The starting design was an antibody Fv that sat against a lysine-rich face of its target, the eukaryotic Ubiquitin-related modifier 1 homolog.

Target: MVWVYLQFSGGLETLFDNVKSHKVDIPSKKPDRTTVKSVVSYIQKKMLKKNPEMFLKGKELRPGILVLINDIDWELGGKEECIVESNDVVLFLSTLHGG

Starting design: VH: EVKLHQSGAELVNPGASVKISCKAPGYTFTLSYIEWVKQRPGHGLEWIGEILTNSGSTNYNEKFKDKATFTADTSSNTAYMQLSSLTSDDSAVYYCAKDPWDYWGQGTTVTVSS VL: DIELTQSPSSMYASLGERVTITCKASQDDVDVDNWFQQKPGKSPKTLIYHTDELDDGVPSRFSGSGSGQDYSLIISSLEFEDMGIYYCLQFQYGIATFGGGTKLELK

Predicted starting complex, target first:
């Protein structure tokens, strides 16, 4: 299990009852291989109950959402393949307002 | 292997309620989803719903949202499912499991008398 | 609502035979994450998680695969202990669905 803080901003918090920060365990048999893709899958399965099109396009994160891992842009670590570790803060921030 | 421990079999009258416990001995289940599953003889597995133990947040299968109620007590590492307004269709084995489904309870048989 | 159709509903197979059990999702944006084995009178046991990853202690003759709407559980060489009922599972948007099950019996 890898536990992280998930943070949502830029309107995304409305998908989660306006709760901006969530401490969650991401299920993993191989904690050293837990990625942002794993986190997005967890959100899709367990947390995202309404208006999924605001967060996902198909199974992937909607374009226009910024992802920061401990304040570092995920593109520097390979986007969906970025490794997450316990105690990490993963921020999802929407920069688009039109749908 | 570590298993979830469920409360014992119940024989109950129609219209009554029953509360099934699911205890996680030997570890803390904080931040875990506990899953609840129904299995009638010859009917396979049905997902009832789940509870996130730290927040009490729940997801219910629409079919069971008026039948089942979940609670959790993190101080005792125990989750509960209450089944209400019992009918013969509720006679089944009920399982709990911990997400990601790697630990299962032994099952609790509920028999609603006719 | 998402439905999972398992095929076949039951089958007979011989020891050493390659067995394939399929699970078809009603929608293509659904991942079938888990496969379970259940023996008579026992709790289900997890075989596969994340579509193709073996759970601890599961023999290597088991494998999972799939994407889109089509998922499979494969037993490369059937053993006596593999008899039972197999279920697939999907979980999306806070809701889980089991497949209807596949009963596997020895010939």
């Amino acid at each position: 299990m890898v536990w992280v803080y998930l943070q949502f901003s830029g309107g995304l918090e409305t998908l989660f009852d306006n709760v901006k920060s969530h401490k969650v365990d991401i299920p993993s048999k191989k904690p050293d291989r837990t990625t942002v893709k794993s986190v997005v899958s967890y959100i899709q399965k367990k947390m995202l109950k309404k208006n999924p099109e605001m967060f996902l396009k198909g199974k992937e994160l909607r374009p226009g959402i910024l992802v920061l891992i401990n304040d570092i842009d995920w593109e520097l670590g390979g986007k969906e393949e970025c490794i997450v570790e316990s105690n990490d803060v993963v921020l999802f921030l929407s920069t688009l307002h039109g749908g | 292997e570590v298993k979830l421990h469920q409360s014992g079999a119940e024989l109950v009258n129609p219209g009554a309620s029953v509360k099934i416990s699911c205890k996680a001995p030997g570890y803390t289940f904080t931040l875990s989803y506990i899953e609840w599953v129904k299995q009638r003889p010859g009917h396979g597995l049905e997902w009832i719903g789940e509870i996130l133990t730290n927040s009490g947040s729940t997801n219910y299968n629409e079919k069971f949202k008026d039948k089942a109620t979940f609670t959790a007590d993190t101080s005792s590492n125990t989750a509960y499912m209450q089944l209400s307004s019992l009918t013969s269709d509720d006679s089944a084995v009920y399982y709990c499991a911990k997400d990601p489904w790697d630990y299962w309870g032994q099952g609790t048989t509920v028999t609603v008398s006719s | 609502d998402i439905e999972l159709t398992q095929s076949p509903s039951s089958m007979y197979a011989s020891l050493g035979e390659r067995v394939t059990i399929t699970c078809k999702a009603s929608q293509d944006d659904v991942d079938v994450d888990n496969w379970f084995q259940q023996k008579p009178g026992k709790s289900p046991k997890t075989l596969i998680y994340h579509t193709d990853e073996l759970d601890d202690g599961v023999p290597s003759r088991f494998s999972g695969s799939g994407s889109g709407q089509d998922y499979s559980l494969i037993i490369s060489s059937l053993e006596f202990e593999d008899m039972g009922i197999y279920y697939c599972l999907q979980f999306q948007y806070g809701i889980a669905t089991f497949g209807g099950g596949t009963k596997l019996e020895l010939k």

All structures and outcomes here were computed, and none was measured. Numbering runs sequentially along each chain. Binder residues carry HC or LC, for heavy or light chain, and unprefixed residues belong to the target.

HC Glu35, HC Glu50 and HC Asp99 formed salt bridges with Lys46, while LC Asp31, LC Asp33 and LC Asp55 paired with Lys59, Lys45 and Lys29, respectively. The third LC loop made backbone hydrogen bonds with Gln44 and Lys45. Each mutant was built from, and compared with, the best design so far, called the parent.

The first mutant changed HC Leu31 to Phe, HC Tyr33 to Leu, LC Asp33 to Glu and LC Tyr93 to Phe. In that order, the old residues had touched Lys23 and Asp25; Tyr42 and Lys46; Lys45; and Gln44, Leu48 and Pro52. As a result of these mutations, much predicted affinity was lost. The mutant could not be placed reliably on the target, so no contacts explained the loss.

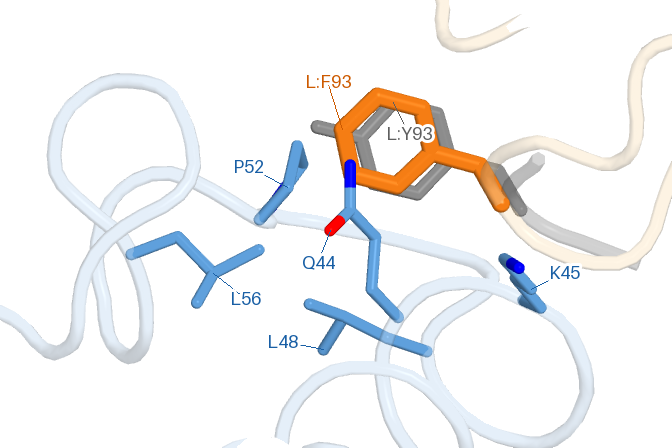
LC Tyr93 to Phe, laid onto the parent's pose, with the old side chain gray, the new one orange, and target residues including Gln44, Leu48 and Pro52 blue. Here and below, any dashes link polar atoms that lie close in one sampled model; the text goes by what most predictions agree on, which may be fewer bonds.

Next came HC Leu31 to Lys, where leucine had rested on Lys23 and Asp25, and LC Asp31 to Glu, at the Lys59 salt bridge. This mutant was likely on par with the parent and was not kept. The lysine still met Asp25, and the glutamate touched Lys59 without bridging it. New hydrogen bonds from the LC backbone to Lys59 may have compensated.

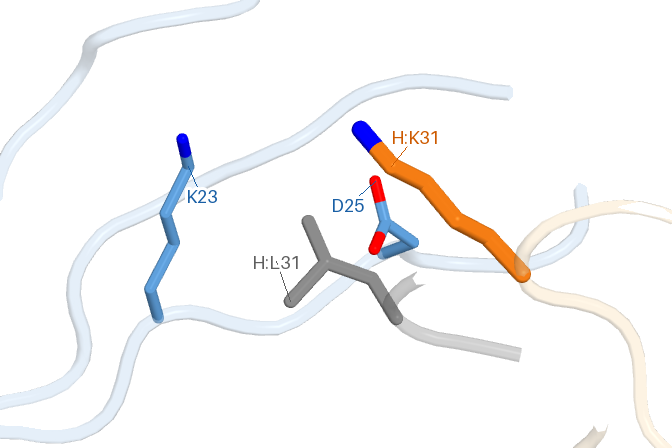
HC Leu31 to Lys, beside Lys23 and Asp25.

Another mutant combined HC Leu31 to Ile, HC Tyr33 to His, HC Pro100 to Ser and LC Asp33 to Glu, at contacts with Asp25, Tyr42, Pro27 and Lys45, respectively. Compared with the parent, it produced looser predicted binding. Most of these contacts survived, but serine scarcely reached Pro27, and HC Asp99 lost its bridge to Lys46. Either loss could have contributed.

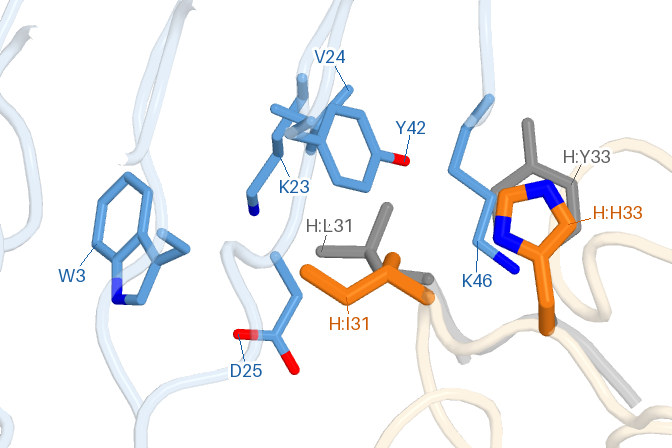
HC Tyr33 to His and HC Leu31 to Ile, with Lys23, Asp25, Tyr42 and Lys46.

HC Pro100 to Lys, LC Asp28 to Tyr, LC Tyr49 to Met and LC Tyr93 to Phe replaced residues that had, in turn, met Pro27, grazed Lys59, leaned on Lys29 and covered Gln44, Leu48 and Pro52. The probable effect on binding was a severe impairment. No trustworthy pose emerged. Both mutants carrying LC Phe93 had now fared badly, though neither isolated it.

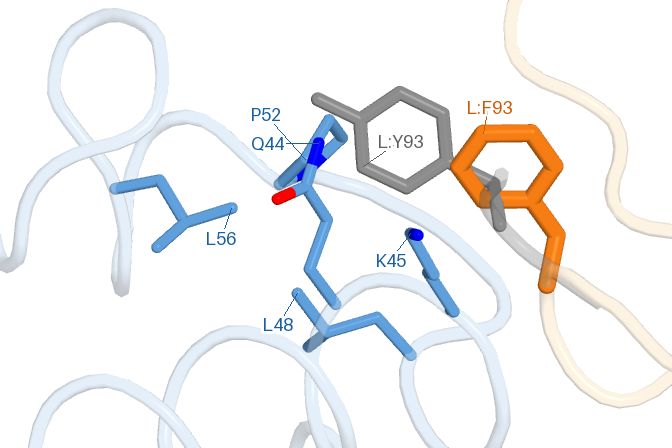
LC Tyr93 to Phe, among Gln44, Leu48 and Pro52.

HC Leu31 to Gly, at the contact with Lys23 and Asp25, came with LC Asp55 to Glu, at the Lys29 bridge, and LC Gly94 to Met, where only backbone had bonded to Lys45. With these included, the binder was expected to outbind the parent, and it became the new parent. Methionine kept the backbone bond and reached Lys46, Leu48 and Lys49, glutamate kept the bridge, and glycine made little contact. The added packing may have helped, as may new hydrogen bonds from LC Gln92 and LC Tyr93 to Gln44.

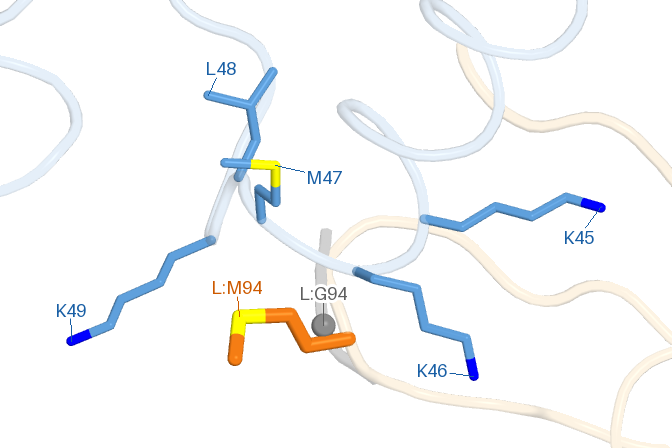
LC Gly94 to Met, along the target stretch from Lys45 to Lys49.

HC Asp99 to Tyr and LC Phe91 to Glu both concerned Lys46, which the aspartate had bridged and the phenylalanine had pressed against. As a result of the pair, predicted affinity was gained, and both were carried forward. LC Glu91 took over the salt bridge and touched Lys45, while HC Tyr99 lay against Pro27, Tyr42 and Lys46. Charge and ring had traded chains, which plausibly broadened the packing while keeping Lys46 surrounded by acids.

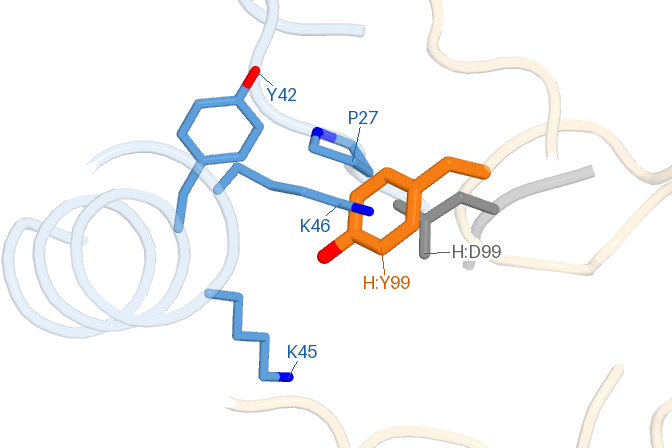
HC Asp99 to Tyr, with Pro27, Tyr42 and Lys46.

Then came HC Gly31 to Leu, near Asp25, with LC Asp33 to Phe, at the Lys45 bridge, and LC Tyr93 to Trp, over Gln44, Leu48 and Pro52. This was likely a far poorer binder than the parent, and its position on the target was uncertain. Phenylalanine cannot form a salt bridge, and tryptophan may have been too bulky.

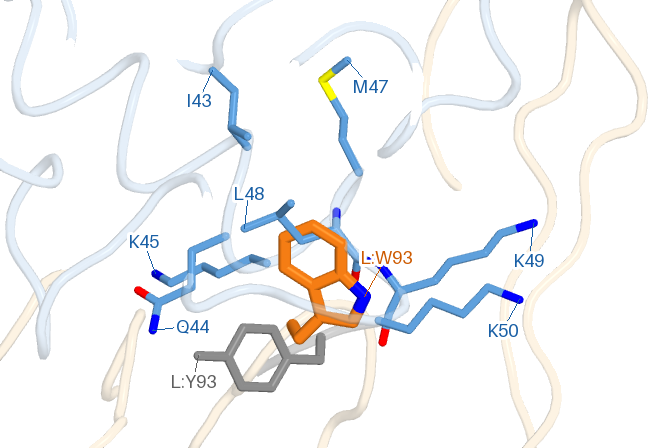
LC Tyr93 to Trp, laid onto the parent's pose near Gln44, Lys45 and Leu48.

HC Ser55 to Thr altered a residue with no lasting target contact, and LC Asp33 to Glu altered the partner of Lys45. Against the parent, they produced equivalent modelled binding and were not kept. Threonine remained disengaged and glutamate preserved the bridge, suggesting that Lys45 accepted an acid of either length.

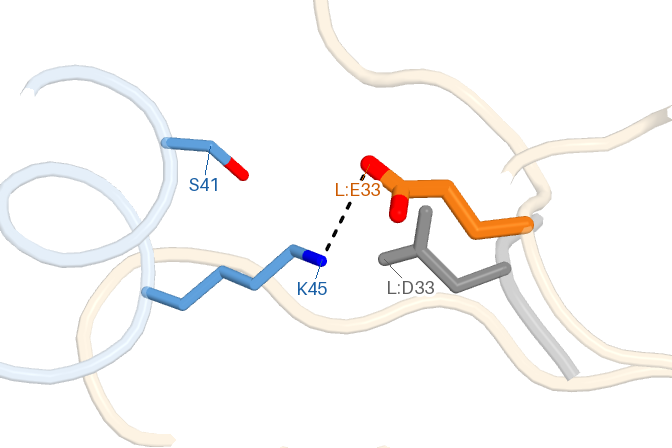
LC Asp33 to Glu, beside Ser41 and Lys45.

HC Tyr33 to Glu was paired with LC Met94 to Tyr. The old tyrosine had touched Lys46 and bonded to its backbone, and the methionine had lain along Lys46, Met47 and Lys49. A large impairment of binding was probable. Glutamate hydrogen-bonded to Tyr42 instead, while the new tyrosine kept the backbone bond to Lys45 but rested only on Lys49. Neighbouring LC Tyr93 lost its packing against Gln44, so the added ring may have disturbed that loop.

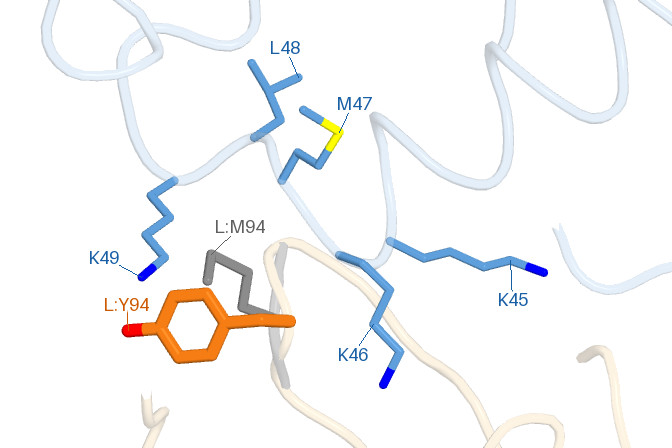
LC Met94 to Tyr, with Lys45, Lys46, Met47 and Lys49.

LC Asp33 to Phe and LC Tyr93 to Trp returned by themselves, again replacing the acid at Lys45 and the ring over Gln44, Leu48 and Pro52. As long as both were included, the binder was predicted to fall far short of the parent. Again no dependable pose was found. The pair sufficed without HC Leu31, although the share of each remained unknown.

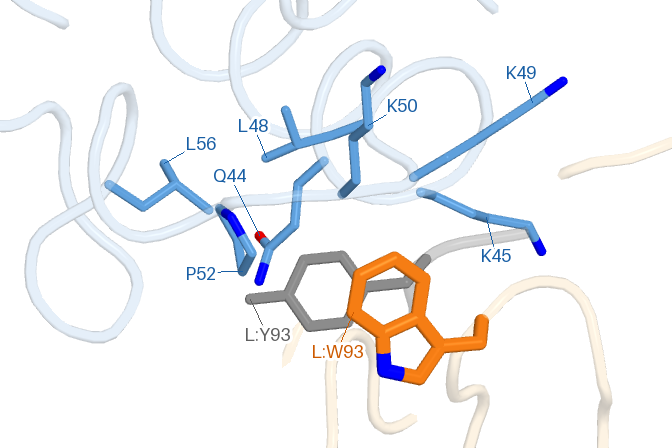
LC Tyr93 to Trp, with Gln44, Leu48 and Pro52.

The next mutant took HC Tyr33 to Glu, LC Asp33 to Glu, LC Met94 to Gly and LC Ile95 to Lys. Tyrosine had engaged Lys46, aspartate Lys45, and methionine Lys46, Met47 and Lys49, while isoleucine had no steady partner. Through these mutations predicted affinity was gained, and this became the parent. HC Glu33 bonded to Tyr42 and touched Lys46, LC Glu33 kept its bridge, LC Gly94 retained only the backbone bond, and LC Lys95 grazed Lys45. The gain may have come from new hydrogen bonds elsewhere, linking HC Asn54 to Asp25 and the Lys23 backbone, and HC Asn59 to the Lys46 backbone. Since HC Glu33 was acceptable here, suspicion for its earlier poor showing leaned toward LC Tyr94.

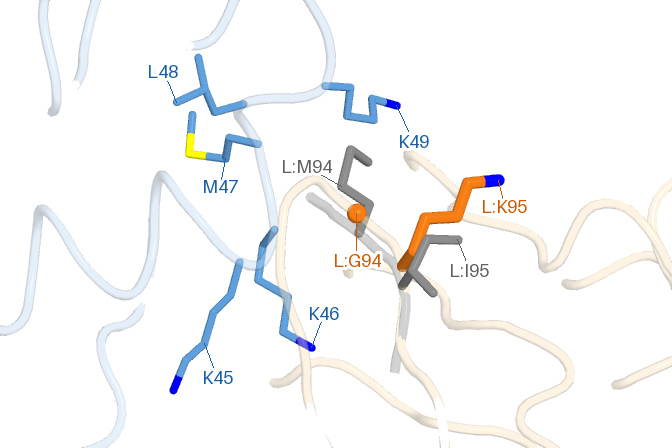
LC Met94 to Gly and LC Ile95 to Lys, along Lys45 to Lys49 of the target.

HC Glu50 to Tyr and HC Asn59 to Asp came with LC Gln92 to Phe and LC Tyr93 to Phe. The glutamate had bridged Lys46, the asparagine had bonded to Lys46 and Lys49, and both LC residues had held Gln44. The result was likely a much poorer binder than the parent. HC Asp59 bridged Lys49, but HC Tyr50 offered Lys46 no charge, LC Phe92 lost the Gln44 hydrogen bond, and the LC Phe93 ring met only Pro52. The new bridge apparently could not repay those losses.

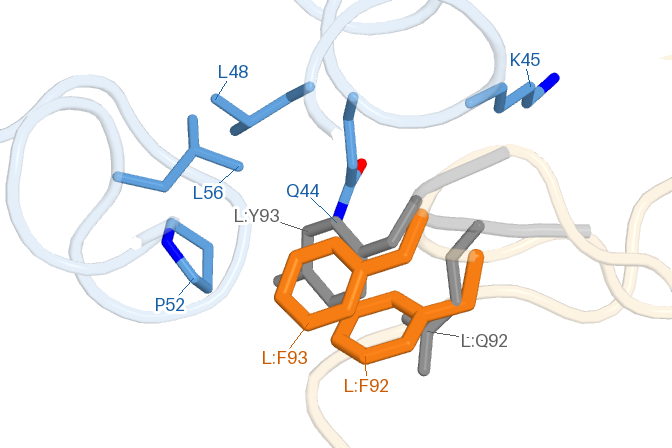
LC Tyr93 to Phe and LC Gln92 to Phe, with Gln44, Leu48 and Pro52.

HC Glu35 to Arg and LC Asp31 to Trp replaced salt-bridge partners of Lys46 and Lys59. Compared with the parent, they produced far looser predicted binding, with no reliable pose to inspect. Removing both acids, and putting a positive charge near Lys46, probably spoiled the electrostatic match.

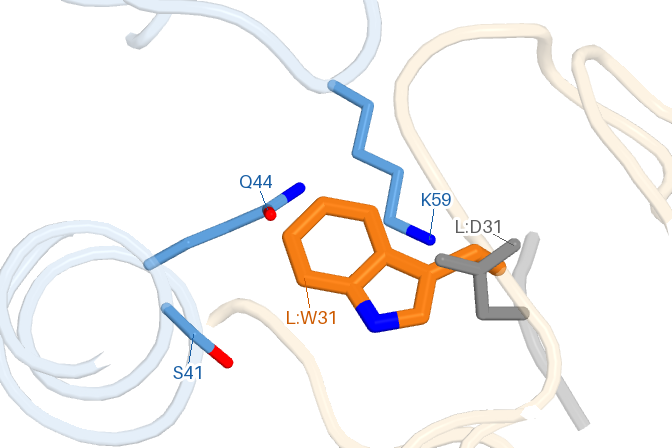
LC Asp31 to Trp, near Ser41, Gln44 and Lys59.

HC Leu52 to Tyr and HC Thr58 to Gln changed residues that had only brushed the target, while LC Asp31 to Tyr and LC Glu33 to Val changed the partners of Lys59 and Lys45. The probable outcome was a major impairment. The binder shifted, with LC Tyr31 settling on Gln44, Pro52, Leu56 and Gly58, and valine finding no stable contact. New salt bridges elsewhere, to Lys59 and Lys37, seemingly did not make up for the original ones.

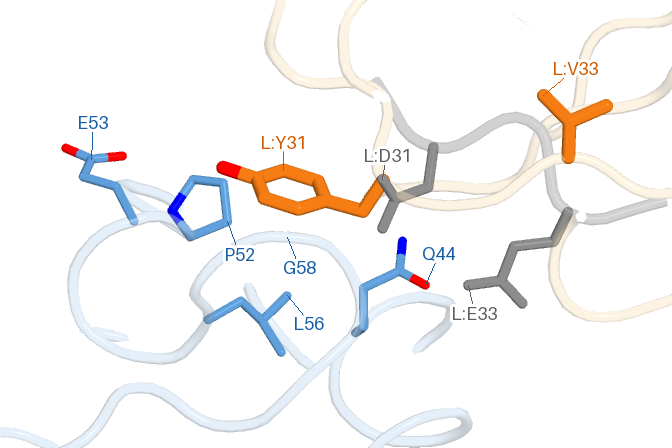
LC Asp31 to Tyr and LC Glu33 to Val, with the parent laid onto the new pose near Gln44, Pro52, Leu56 and Gly58.

HC Gly31 to Leu and HC Glu33 to Pro followed. Glycine had skimmed Met1 and Asp25, and glutamate had bonded to Tyr42 and touched Lys46. With both included, the binder was expected to track the parent closely, and the parent stayed. Leucine met Lys23 and Asp25, and proline lay against Tyr42 and Lys46. Extra packing may have balanced the hydrogen bonds lost to Tyr42 and Asp25.

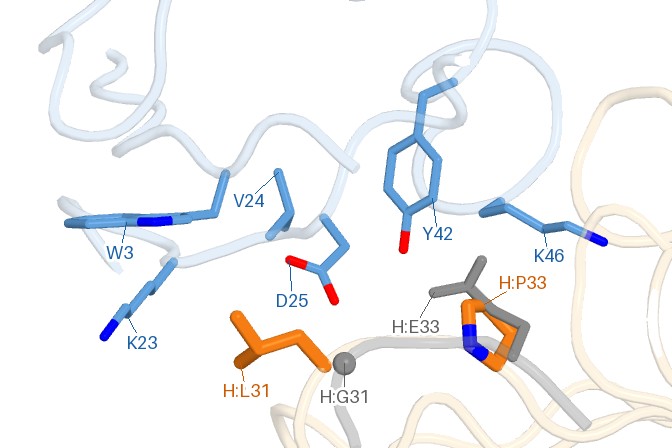
HC Gly31 to Leu and HC Glu33 to Pro, with Lys23, Asp25, Tyr42 and Lys46.

HC Gly31 to Leu, near Met1 and Asp25, was also tried with HC Pro100 to Phe, at the Pro27 contact, and LC Asp31 to Thr, at the Lys59 bridge. As a result, a great deal of predicted affinity was lost. Leucine made little contact, phenylalanine reached Met1 and Pro27, and threonine hydrogen-bonded to Lys59. Losing the charge there may have mattered, as may the departure of HC Glu33 from Tyr42, despite new bridges to Lys46 and Lys29.

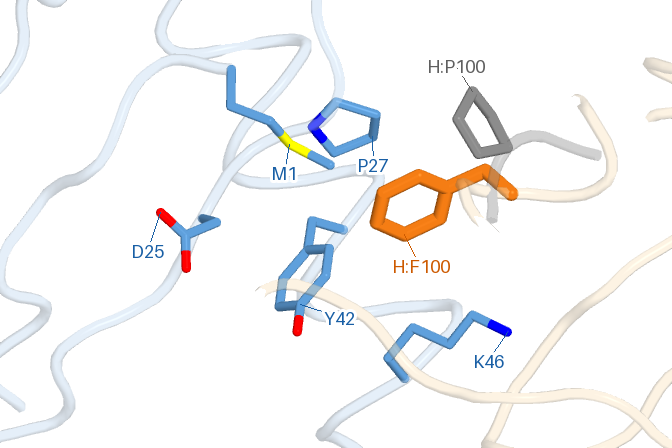
HC Pro100 to Phe, with Met1, Pro27 and Tyr42.

Another set comprised HC Gly31 to Ser, HC Leu52 to Asn, HC Thr58 to Val and HC Tyr99 to Ser. Only the tyrosine had made substantial contact, with Pro27 and Lys46. This was likely a poorer binder than the parent. HC Ser31 touched Asp25, HC Asn52 bonded to Tyr42, and HC Ser99 bonded to Lys46, but these small polar groups probably could not replace the ring's packing.

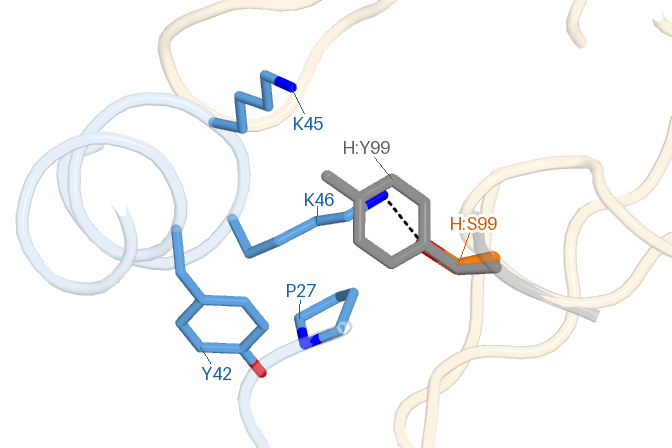
HC Tyr99 to Ser, with Pro27, Tyr42 and Lys46.

HC Leu52 to Tyr, at the fringe of Tyr42 and Lys46, was combined with HC Tyr99 to Gln, against Pro27 and Lys46, and LC Asp31 to Gln, at the Lys59 bridge. Relative to the parent, these produced much looser computed binding. HC Tyr52 stayed peripheral, HC Gln99 kept Pro27 but lost Lys46, and LC Gln31 hydrogen-bonded to Lys59. Neutral amides were plausibly weak substitutes for a ring and a charge.

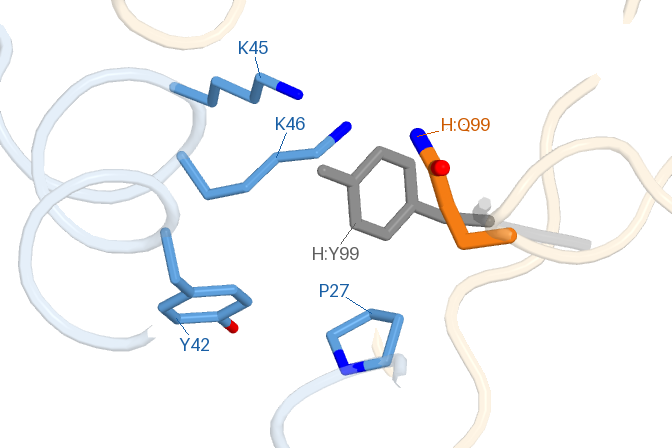
HC Tyr99 to Gln, with Pro27, Tyr42 and Lys46.

The best design overall was therefore the parent carrying HC Gly31, HC Glu33, HC Tyr99, LC Glu33, LC Glu55, LC Glu91 and LC Lys95, with LC Gly94 restored. It was predicted to bind far better than the start, through a confidently modelled interface.

Final design: VH: EVKLHQSGAELVNPGASVKISCKAPGYTFTGSEIEWVKQRPGHGLEWIGEILTNSGSTNYNEKFKDKATFTADTSSNTAYMQLSSLTSDDSAVYYCAKYPWDYWGQGTTVTVSS VL: DIELTQSPSSMYASLGERVTITCKASQDDVDVENWFQQKPGKSPKTLIYHTDELEDGVPSRFSGSGSGQDYSLIISSLEFEDMGIYYCLQEQYGKATFGGGTKLELK

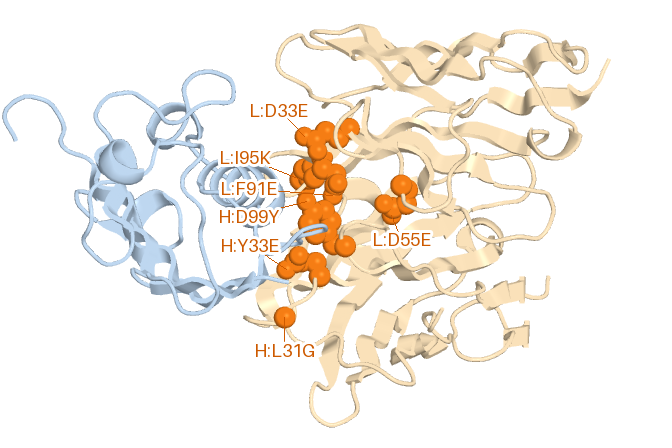
The whole final complex, with the target pale blue, the binder pale orange and side chains that differ from the start as orange spheres.

For this target, the predictions favored acids facing its lysines: HC Glu35, HC Glu50 and LC Glu91 around Lys46, LC Asp31 at Lys59, and either acid at LC position 33 for Lys45 and LC position 55 for Lys29. They favored packing beside those charges, with HC Tyr99 on Pro27 and Lys46, HC Pro100 on Pro27, and LC Tyr93 over Gln44, Leu48 and Pro52. Hydrogen bonds completed the fit, from the third LC loop to Gln44 and Lys45, and from HC Glu33, HC Asn54 and HC Asn59. HC positions 31 and 33 appeared more tolerant, and LC position 94 accommodated glycine or methionine.

The predictions disfavored mutants that removed or reversed a bridging acid without supplying another to the same lysine, replaced LC Tyr93, HC Tyr99 or HC Pro100, or put tyrosine at LC position 94. Because the mutations always came in groups, these preferences were inferred from combinations and not established one residue at a time.